The target was a phosphoesterase from Bacillota.

Target sequence: MKIAVLGDSHGQTENIDWAMESIAAEDIDYIIHTGDNFDDMKYIAENSDVKTIGVRGNYDTHPEGKDELLETFGEKKFFVTHGHRYGVKYGLEKIFYRGKELEADVVIFGHSHVPHYSIEEGMILLNPGSISIPRGNSSKCYAIITIDEDISVAFVEL

Starting nanobody, numbered sequentially along the chain: QVQLQESGGGLVQAGGSLRLSCAASGSIPRNSVLTWYRQAPGKQREWVATMFETISPTYASSVEGRFTLSRDNAKNTVYLQMNSLKPEDTAVYYCNLPYRRHAYWGQGTQVTVSS

Folding the sequences together gives this model.
């Protein structure tokens, strides 16, 4: 099972289309969008046959969509949130403790526009970065999560 | 199956420089990431910087502009160049390779920055 994770696309449909061309070259079963914006997730869902889910970010003013998702993929529990409510630009302690409270195997967030991958007490913390507006001199990128007997993470540059 | 060995730590005066090495051996996975952490006495482990295979490196705000990652693929070694060192950078530095549900750790290298 392969999951493409992207976010912080900020309505840049040209960058979304470019990311979707890259994703189409992969054998992807699901797409997760980390927010900013929820409408970008809907755009992807309307223009792809791949099952797509996403969350609201801090720039989402319309009430549609959820701020947090708790989903199961391959018997693994995924906690998905944009991360702005957990101060992820300043540290990961709050989102880590929220993930532990929810008994998540994988925590997926965005907001900082900087890719991140770490494992803390057996829990994966993942930020796919931004496909549109990377920060900290990072790349425009997304992530692929592969679930087989275990979980692996890879980043793809656009 | 992966083994990590840090080296290059030591004592240095404030404003000085050190270069840490993390040598990886064994069955190194494709698209692996290698991360530097540090831990000062009585404090929690702190993320420092991440070397990706396929995208640009990332840095904690406390070290950005002072620390630089590089690598030598032939030696399976990642370097952390630490410039303009401050007493606050004093810590044991660990390299880490997350793979699947496991994180491989080195044993650490001590960096001490005197005022």
């Amino acid at each position: 099972m392969k999951i493409a994770v992207l976010g912080d696309s900020h309505g840049q449909t040209e960058n979304i289309d470019w990311a979707m061309e890259s994703i189409a070259a992969e054998d992807i079963d699901y797409i997760i969008h980390t927010g900013d914006n929820f409408d970008d997730m809907k755009y992807i869902a309307e223009n792809s046959d791949v099952k797509t889910i996403g969350v609201r970010g801090n720039y989402d003013t319309h009430p549609e969509g959820k701020d947090e998702l708790l989903e199961t993929f391959g018997e693994k529990k995924f906690f998905v949130t944009h991360g702005h409510r957990y101060g992820v630009k300043y540290g990961l302690e709050k989102i880590f403790y929220r993930g532990k409270e929810l008994e998540a195997d994988v925590v997926i967030f965005g907001h900082s526009h900087v890719p991140h991958y770490s494992i803390e007490e057996g829990m994966i913390l993942l930020n796919p970065g931004s496909i549109s507006i990377p920060r900290g001199n990072s790349s425009k990128c997304y992530a692929i999560i592969t679930i087989d007997e275990d979980i692996s993470v890879a980043f793809v540059e656009l | 199956q992966v083994q990590l060995q840090e080296s290059g730590g030591g004592l240095v005066q404030a404003g000085g420089s050190l270069r840490l090495s993390c040598a990886a051996s064994g069955s190194i996975p494709r698209n692996s990431v290698l991360t530097w952490y540090r831990q000062a006495p009585g404090k929690q482990r702190e993320w420092v910087a991440t070397m990706f295979e396929t995208i640009s490196p990332t840095y904690a705000s406390s070290v950005e502009g002072r620390f630089t990652l590089s690598r030598d693929n032939a030696k399976n070694t990642v370097y952390l160049q630490m410039n303009s060192l401050k007493p606050e950078d004093t810590a044991v530095y660990y390299c880490n390779l997350p793979y699947r549900r496991h994180a491989y750790w080195g044993q650490g290298t001590q960096v001490t920055v005197s005022s």

All structures and binding outcomes described here were computed, not measured.

## Step 1: Ile55 to Val

Upon replacement of the binder's Ile55 with Val, the complex was predicted to form far less readily than with the starting design, which served as the reference. Ile55, in CDR2, had packed against Pro115, Ser139, Cys141, Phe155 and Glu157 of the target. Valine is only one carbon shorter, yet the variant could not be placed with confidence, suggesting that this patch needed to be closely filled.

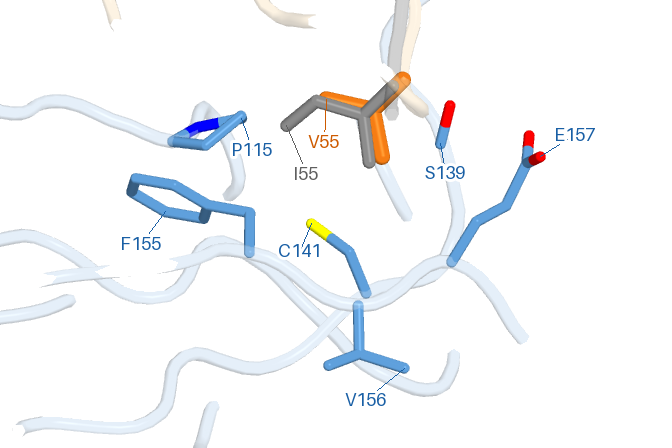
Ile55 (old, gray) to Val (new, orange), laid onto the reference pose, with target residues including Pro115, Cys141 and Phe155 in blue. Throughout, dashed lines are the polar contacts of just the one model drawn; some don't hold up in repeat predictions, and the text doesn't count them.

## Step 2: Arg101 to His

The binder was altered by changing Arg101 to His. Its predicted grip on the target was thereby greatly loosened. This CDR3 arginine had rested against the target's Asp150, though near the like charge of Lys76. The variant had no reliable pose. Histidine is shorter and mostly neutral, so arginine's reach and charge may have been worth more than any relief from repulsion.

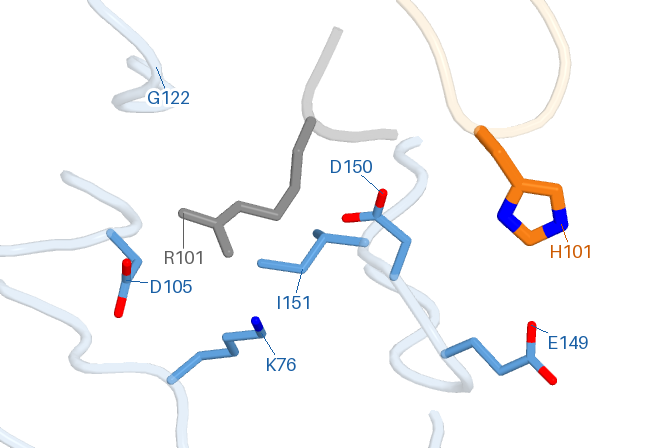
Arg101 to His, laid onto the reference pose, near target Lys76, Asp105 and Asp150.

## Step 3: Pro98 to Leu

Following replacement of Pro98 with Leu, the binder was expected to bind far less tightly than the reference. The compact proline ring in CDR3 had lain against the target's strand residues Tyr117 and Ile119. Leucine suits such neighbors chemically, but no convincing complex emerged, perhaps because there was too little room for it.

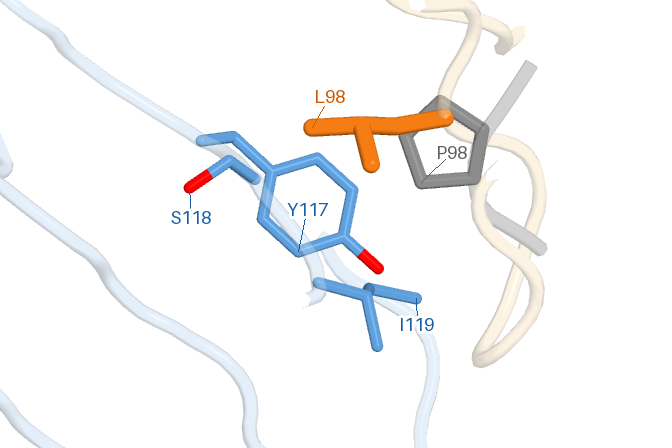
Pro98 to Leu, beside target Tyr117, Ser118 and Ile119.

## Step 4: Phe52 to Leu

Upon changing Phe52 to Leu, the modelled complex formed much less readily. Phe52, in CDR2, had packed against the target's Pro115 and Phe155, and the variant's position on the target was uncertain. Aromatic rings pair well with proline and with one another, so the site probably favored a broad, flat face that leucine could not supply.

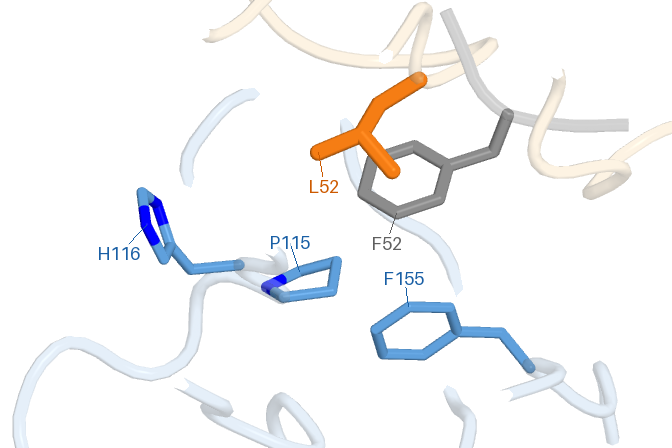
Phe52 to Leu, beside target Pro115, His116 and Phe155.

## Step 5: Thr54 to Arg

The binder was altered by replacing Thr54 with Arg. Its predicted grip was kept about as it was, and the reference was retained. The CDR2 threonine had hydrogen-bonded to the backbone of the target's Phe155, whereas arginine only grazed Phe155 and Glu157. Either that bond contributed little or the new, light contacts made up for it.

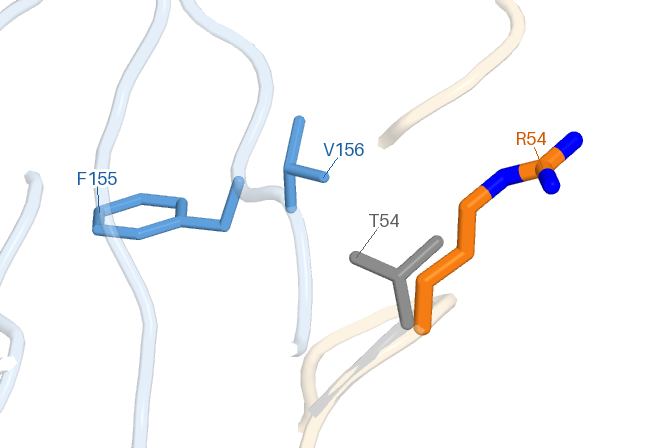
Thr54 to Arg, beside target Phe155 and Val156.

## Step 6: Arg100 to Pro

Following replacement of Arg100 with Pro, the binder was predicted to bind less tightly. Arg100, in CDR3, had formed a salt bridge with the target's Asp148 and packed against Asp150. No dependable pose was found with proline, which plausibly lacked the length and positive charge to engage this acidic stretch.

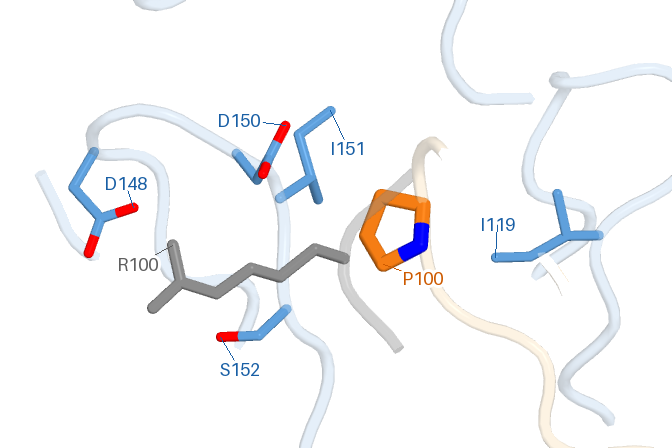
Arg100 to Pro, near target Asp148, Asp150 and Ser152.

## Step 7: Ile55 to Thr

Upon replacement of Ile55 with Thr, the complex was predicted to form far less readily. Threonine kept isoleucine's branching but was shorter and brought a hydroxyl toward the target's Pro115, Cys141 and Phe155. As with valine, the pose was unresolved. Since the polar and nonpolar replacements fared alike, lost volume was the likeliest common cause.

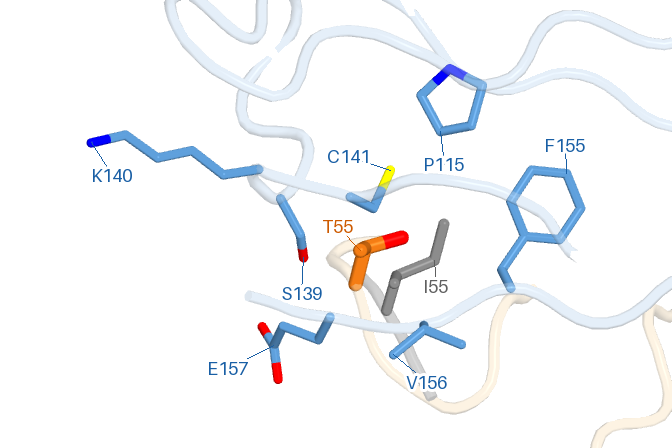
Ile55 to Thr, laid onto the reference pose, near target Pro115, Cys141 and Phe155.

## Step 8: Ser56 to Tyr

The binder was altered by changing Ser56 to Tyr. Its modelled grip was thereby sharply loosened. The CDR2 serine had packed against the target's Ser138 and hydrogen-bonded to Ser139 through both side chain and backbone. The variant could not be positioned reliably. Tyrosine also has a hydroxyl, but carries it on a rigid ring that may have fitted poorly against this polar loop.

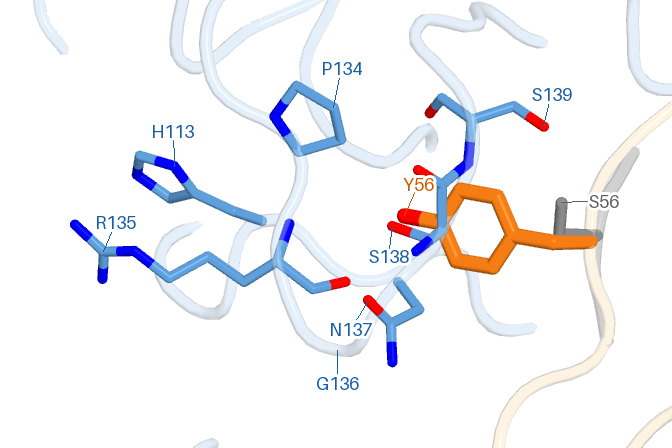
Ser56 to Tyr, laid onto the reference pose, near target Asn137, Ser138 and Ser139.

## Step 9: Arg100 to Val

Following replacement of Arg100 with Val, the binder was expected to bind far less tightly. Like proline, valine was too short and nonpolar to reproduce arginine's pairing with the target's Asp148 beside Asp150, and again no clear pose resulted. Both outcomes pointed to a need for a long, basic side chain, although the contacts did not explain why valine cost more.

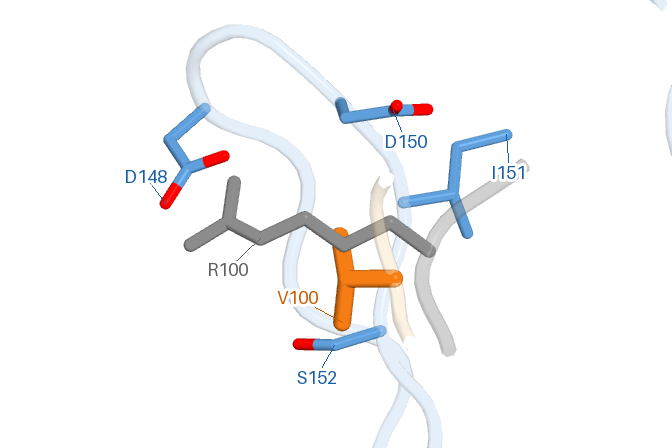
Arg100 to Val, laid onto the reference pose, near target Asp148, Asp150 and Ser152.

## Step 10: Ala103 to Phe

Upon changing Ala103 to Phe, the computed complex formed much less readily. Ala103, in CDR3, had made only glancing contact with the target's Ile119. A larger nonpolar group might have extended that contact, but the variant found no well-defined placement. The ring may have crowded the target or disturbed CDR3 itself.

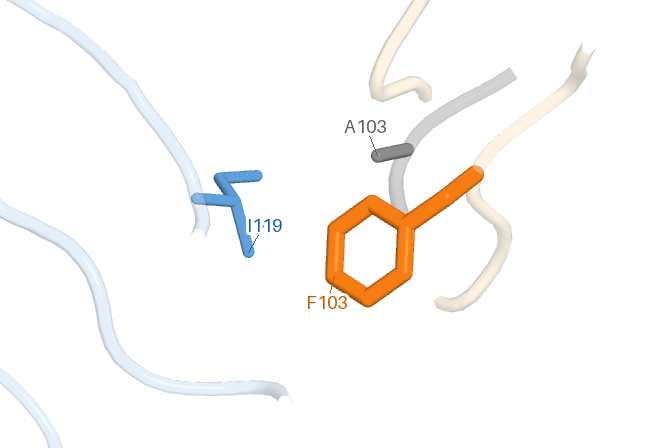
Ala103 to Phe, beside target Ile119.

## Step 11: Tyr99 to Phe

The binder was altered by replacing Tyr99 with Phe. Its predicted grip stayed about the same, so the starting design remained the reference. The CDR3 tyrosine had brushed the target's Tyr117 and Ile119, while phenylalanine brushed only Ile119. The hydroxyl appeared dispensable at this marginal position.

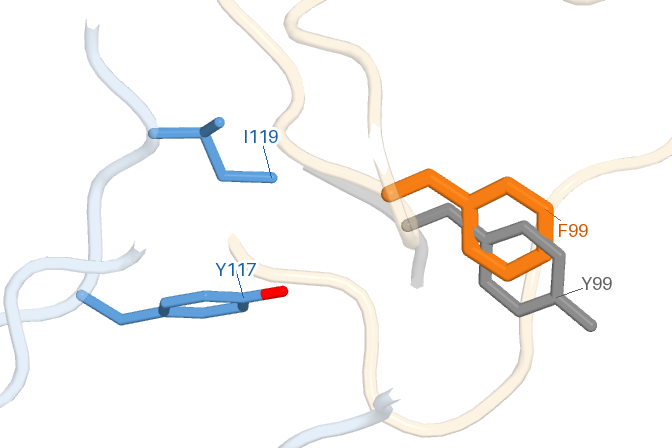
Tyr99 to Phe, beside target Tyr117 and Ile119.

## Step 12: Pro98 to Ala

Following replacement of Pro98 with Ala, the binder was predicted to bind far more tightly, and this variant became the reference. Proline had packed against the target's Tyr117 and Ile119, and alanine kept the Tyr117 contact. The gains appeared nearby: the binder's Arg100 formed a backbone hydrogen bond to Tyr117 and packed against Ser152, while its Arg101 met Asp105.

A smaller residue, free of proline's backbone constraint, probably let CDR3 settle against the target. This reading also fitted the result with bulky leucine.

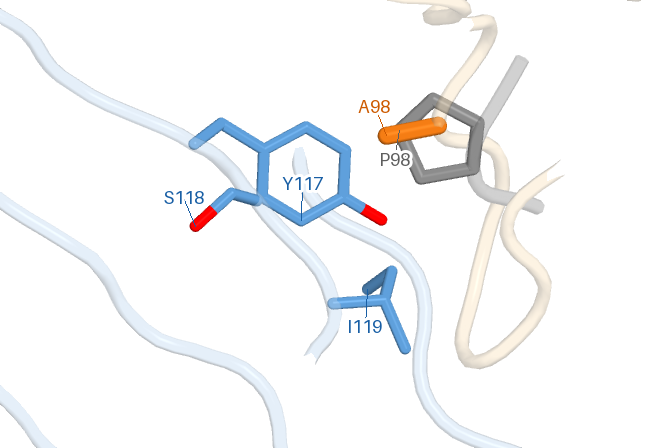
Pro98 to Ala, beside target Tyr117, Ser118 and Ile119.

## Step 13: Ser56 to Arg

Upon replacement of Ser56 with Arg, the complex was predicted to form more readily, and the new reference carried both Ala98 and Arg56. The binder's backbone hydrogen bond to the target's Ser139 persisted, while serine's side-chain bond to Ser139 gave way to one from arginine to the backbone of Ser138. Size alone was therefore unlikely to explain the tyrosine result. A flexible chain tipped with hydrogen-bond donors could presumably adapt to the loop where a stiff ring could not.

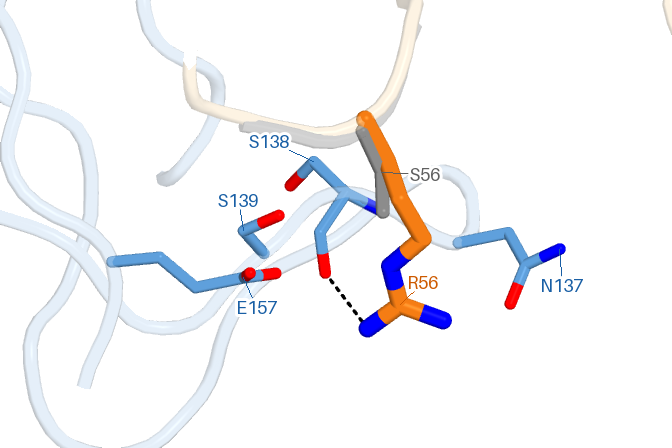
Ser56 to Arg, near target Asn137, Ser138 and Ser139.

## Step 14: Arg101 to Ile

The binder was altered by changing Arg101 to Ile. Its predicted grip was thereby greatly loosened. In the current reference, Arg101 still lay near the target's Lys76, but it formed a salt bridge with Asp105, hydrogen-bonded to the backbone of Gly122, and packed against Ile124 and Ile151. The variant yielded no trustworthy pose. Isoleucine could offer only nonpolar packing, so this result, like that with histidine, suggested that a long chain with a charged tip mattered.

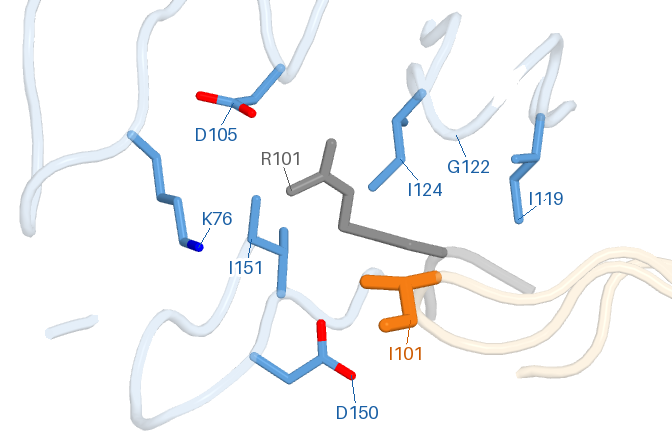
Arg101 to Ile, laid onto the reference pose, near target Asp105, Gly122, Ile124 and Ile151.

## Step 15: Ala98 to Pro

Following replacement of Ala98 with the original Pro, the binder was expected to bind less tightly, and alanine was retained. In this comparison both residues packed against the target's Tyr117 and Ile119. With proline, however, the binder's Arg100 lost its backbone hydrogen bond to Tyr117 and its packing against Ile151 and Ser152. The reversal supported the inference that position 98 acted mainly through the arrangement of its neighbors.

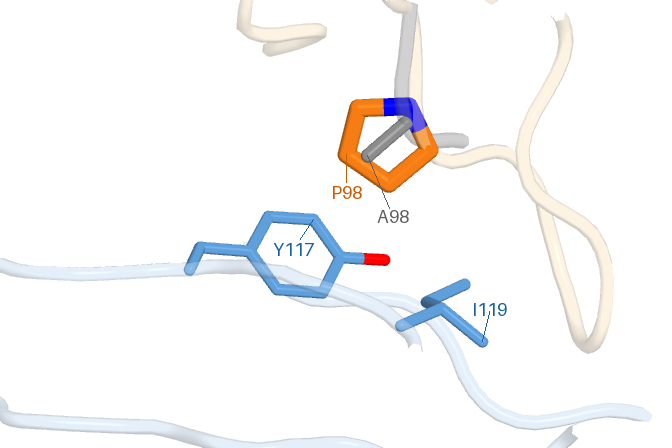
Ala98 to Pro, beside target Tyr117 and Ile119.

## Step 16: Asn31 to Leu

Upon changing Asn31 to Leu, the modelled complex formed far less readily. Asn31, in CDR1, had packed against Ala154 on a target strand, and the variant could not be docked with any certainty. That contact did not explain the outcome, since leucine would ordinarily suit an alanine neighbor. Asparagine may instead have helped to shape CDR1.

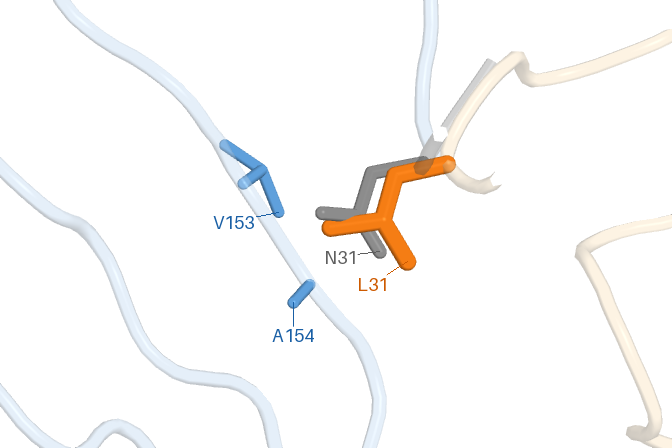
Asn31 to Leu, laid onto the reference pose, near target Val153 and Ala154.

## Step 17: Ala103 to Leu

The binder was altered by replacing Ala103 with Leu. Its computed grip was thereby much loosened. Alanine had again only skimmed the target's Ile119, and leucine, though more flexible than phenylalanine, likewise left the pose in doubt. The light contact apparently did not signal space waiting to be filled.

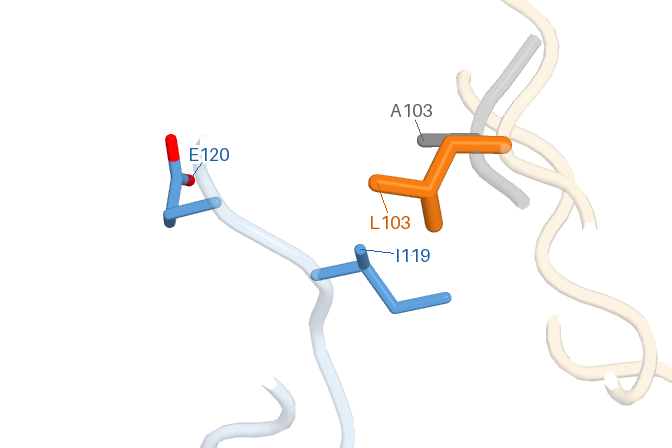
Ala103 to Leu, laid onto the reference pose, near target Ile119 and Glu120.

## Step 18: Thr58 to Val

Following replacement of Thr58 with Val, the binder was predicted to bind more tightly, and the change was carried forward. The CDR2 threonine had packed against the target's Val114 and Pro115. Valine kept both contacts and added one with Ser138. The two side chains are nearly the same shape, so exchanging a hydroxyl for a methyl probably gave a better match to the nonpolar surface.

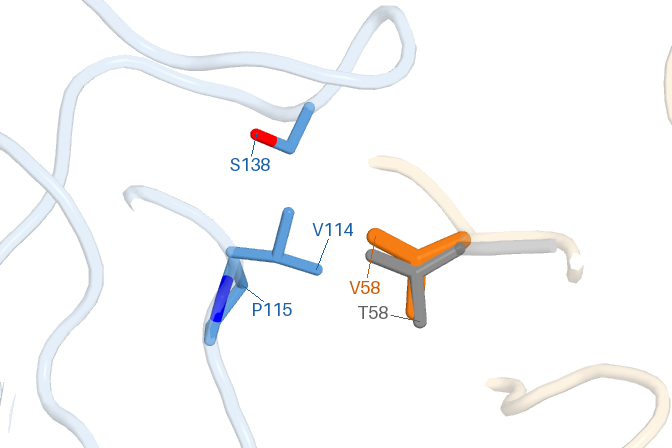
Thr58 to Val, beside target Val114, Pro115 and Ser138.

## The resulting design

The best design combined Pro98 to Ala, Ser56 to Arg and Thr58 to Val. It was predicted to bind far better than the starting nanobody, with a confidently modelled interface.

Final sequence: QVQLQESGGGLVQAGGSLRLSCAASGSIPRNSVLTWYRQAPGKQREWVATMFETIRPVYASSVEGRFTLSRDNAKNTVYLQMNSLKPEDTAVYYCNLAYRRHAYWGQGTQVTVSS

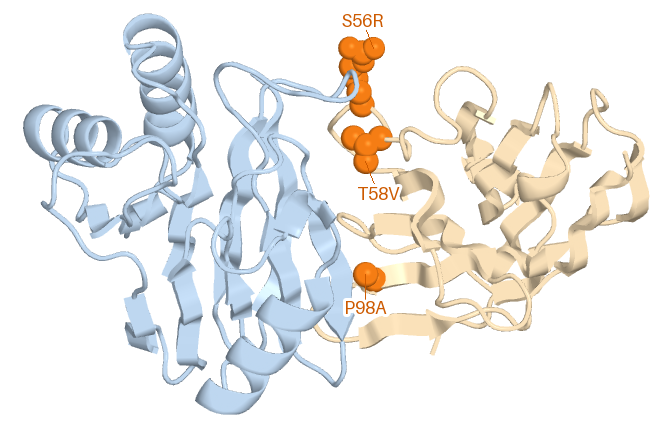
The whole final complex, with the target pale blue, the binder pale orange and the side chains that differ from the start as orange spheres.

## What the predictions favored

In CDR2, the predictions favored close nonpolar packing around the target's Pro115: an aromatic ring at binder position 52 and a full-length isoleucine at 55, both also meeting Phe155, and valine at 58. Beside the target's polar loop, position 56 did best with a flexible hydrogen-bond donor. In the final model, Arg56 bonded to the backbone of Asn137 and kept its own backbone bond to Ser139.

In CDR3, they favored small residues at 98 and 103, against the target's Tyr117 and Ile119, and arginines at 100 and 101. Arg100 finally lay along Asp150, Ile151 and Ser152 with its backbone bonded to Tyr117, while Arg101 paired with Asp105. Binder positions 54 and 99 each tolerated the one replacement tried. The binder's Val33, Arg45 and Glu64 met the target's Tyr117, Glu120 and Asn137, respectively, but were never varied.

The predictions argued against shortening Ile55, removing the ring of Phe52, giving up either CDR3 arginine, placing a rigid ring at 56 or leucine at 31, and putting anything bulkier than alanine at 98 or 103.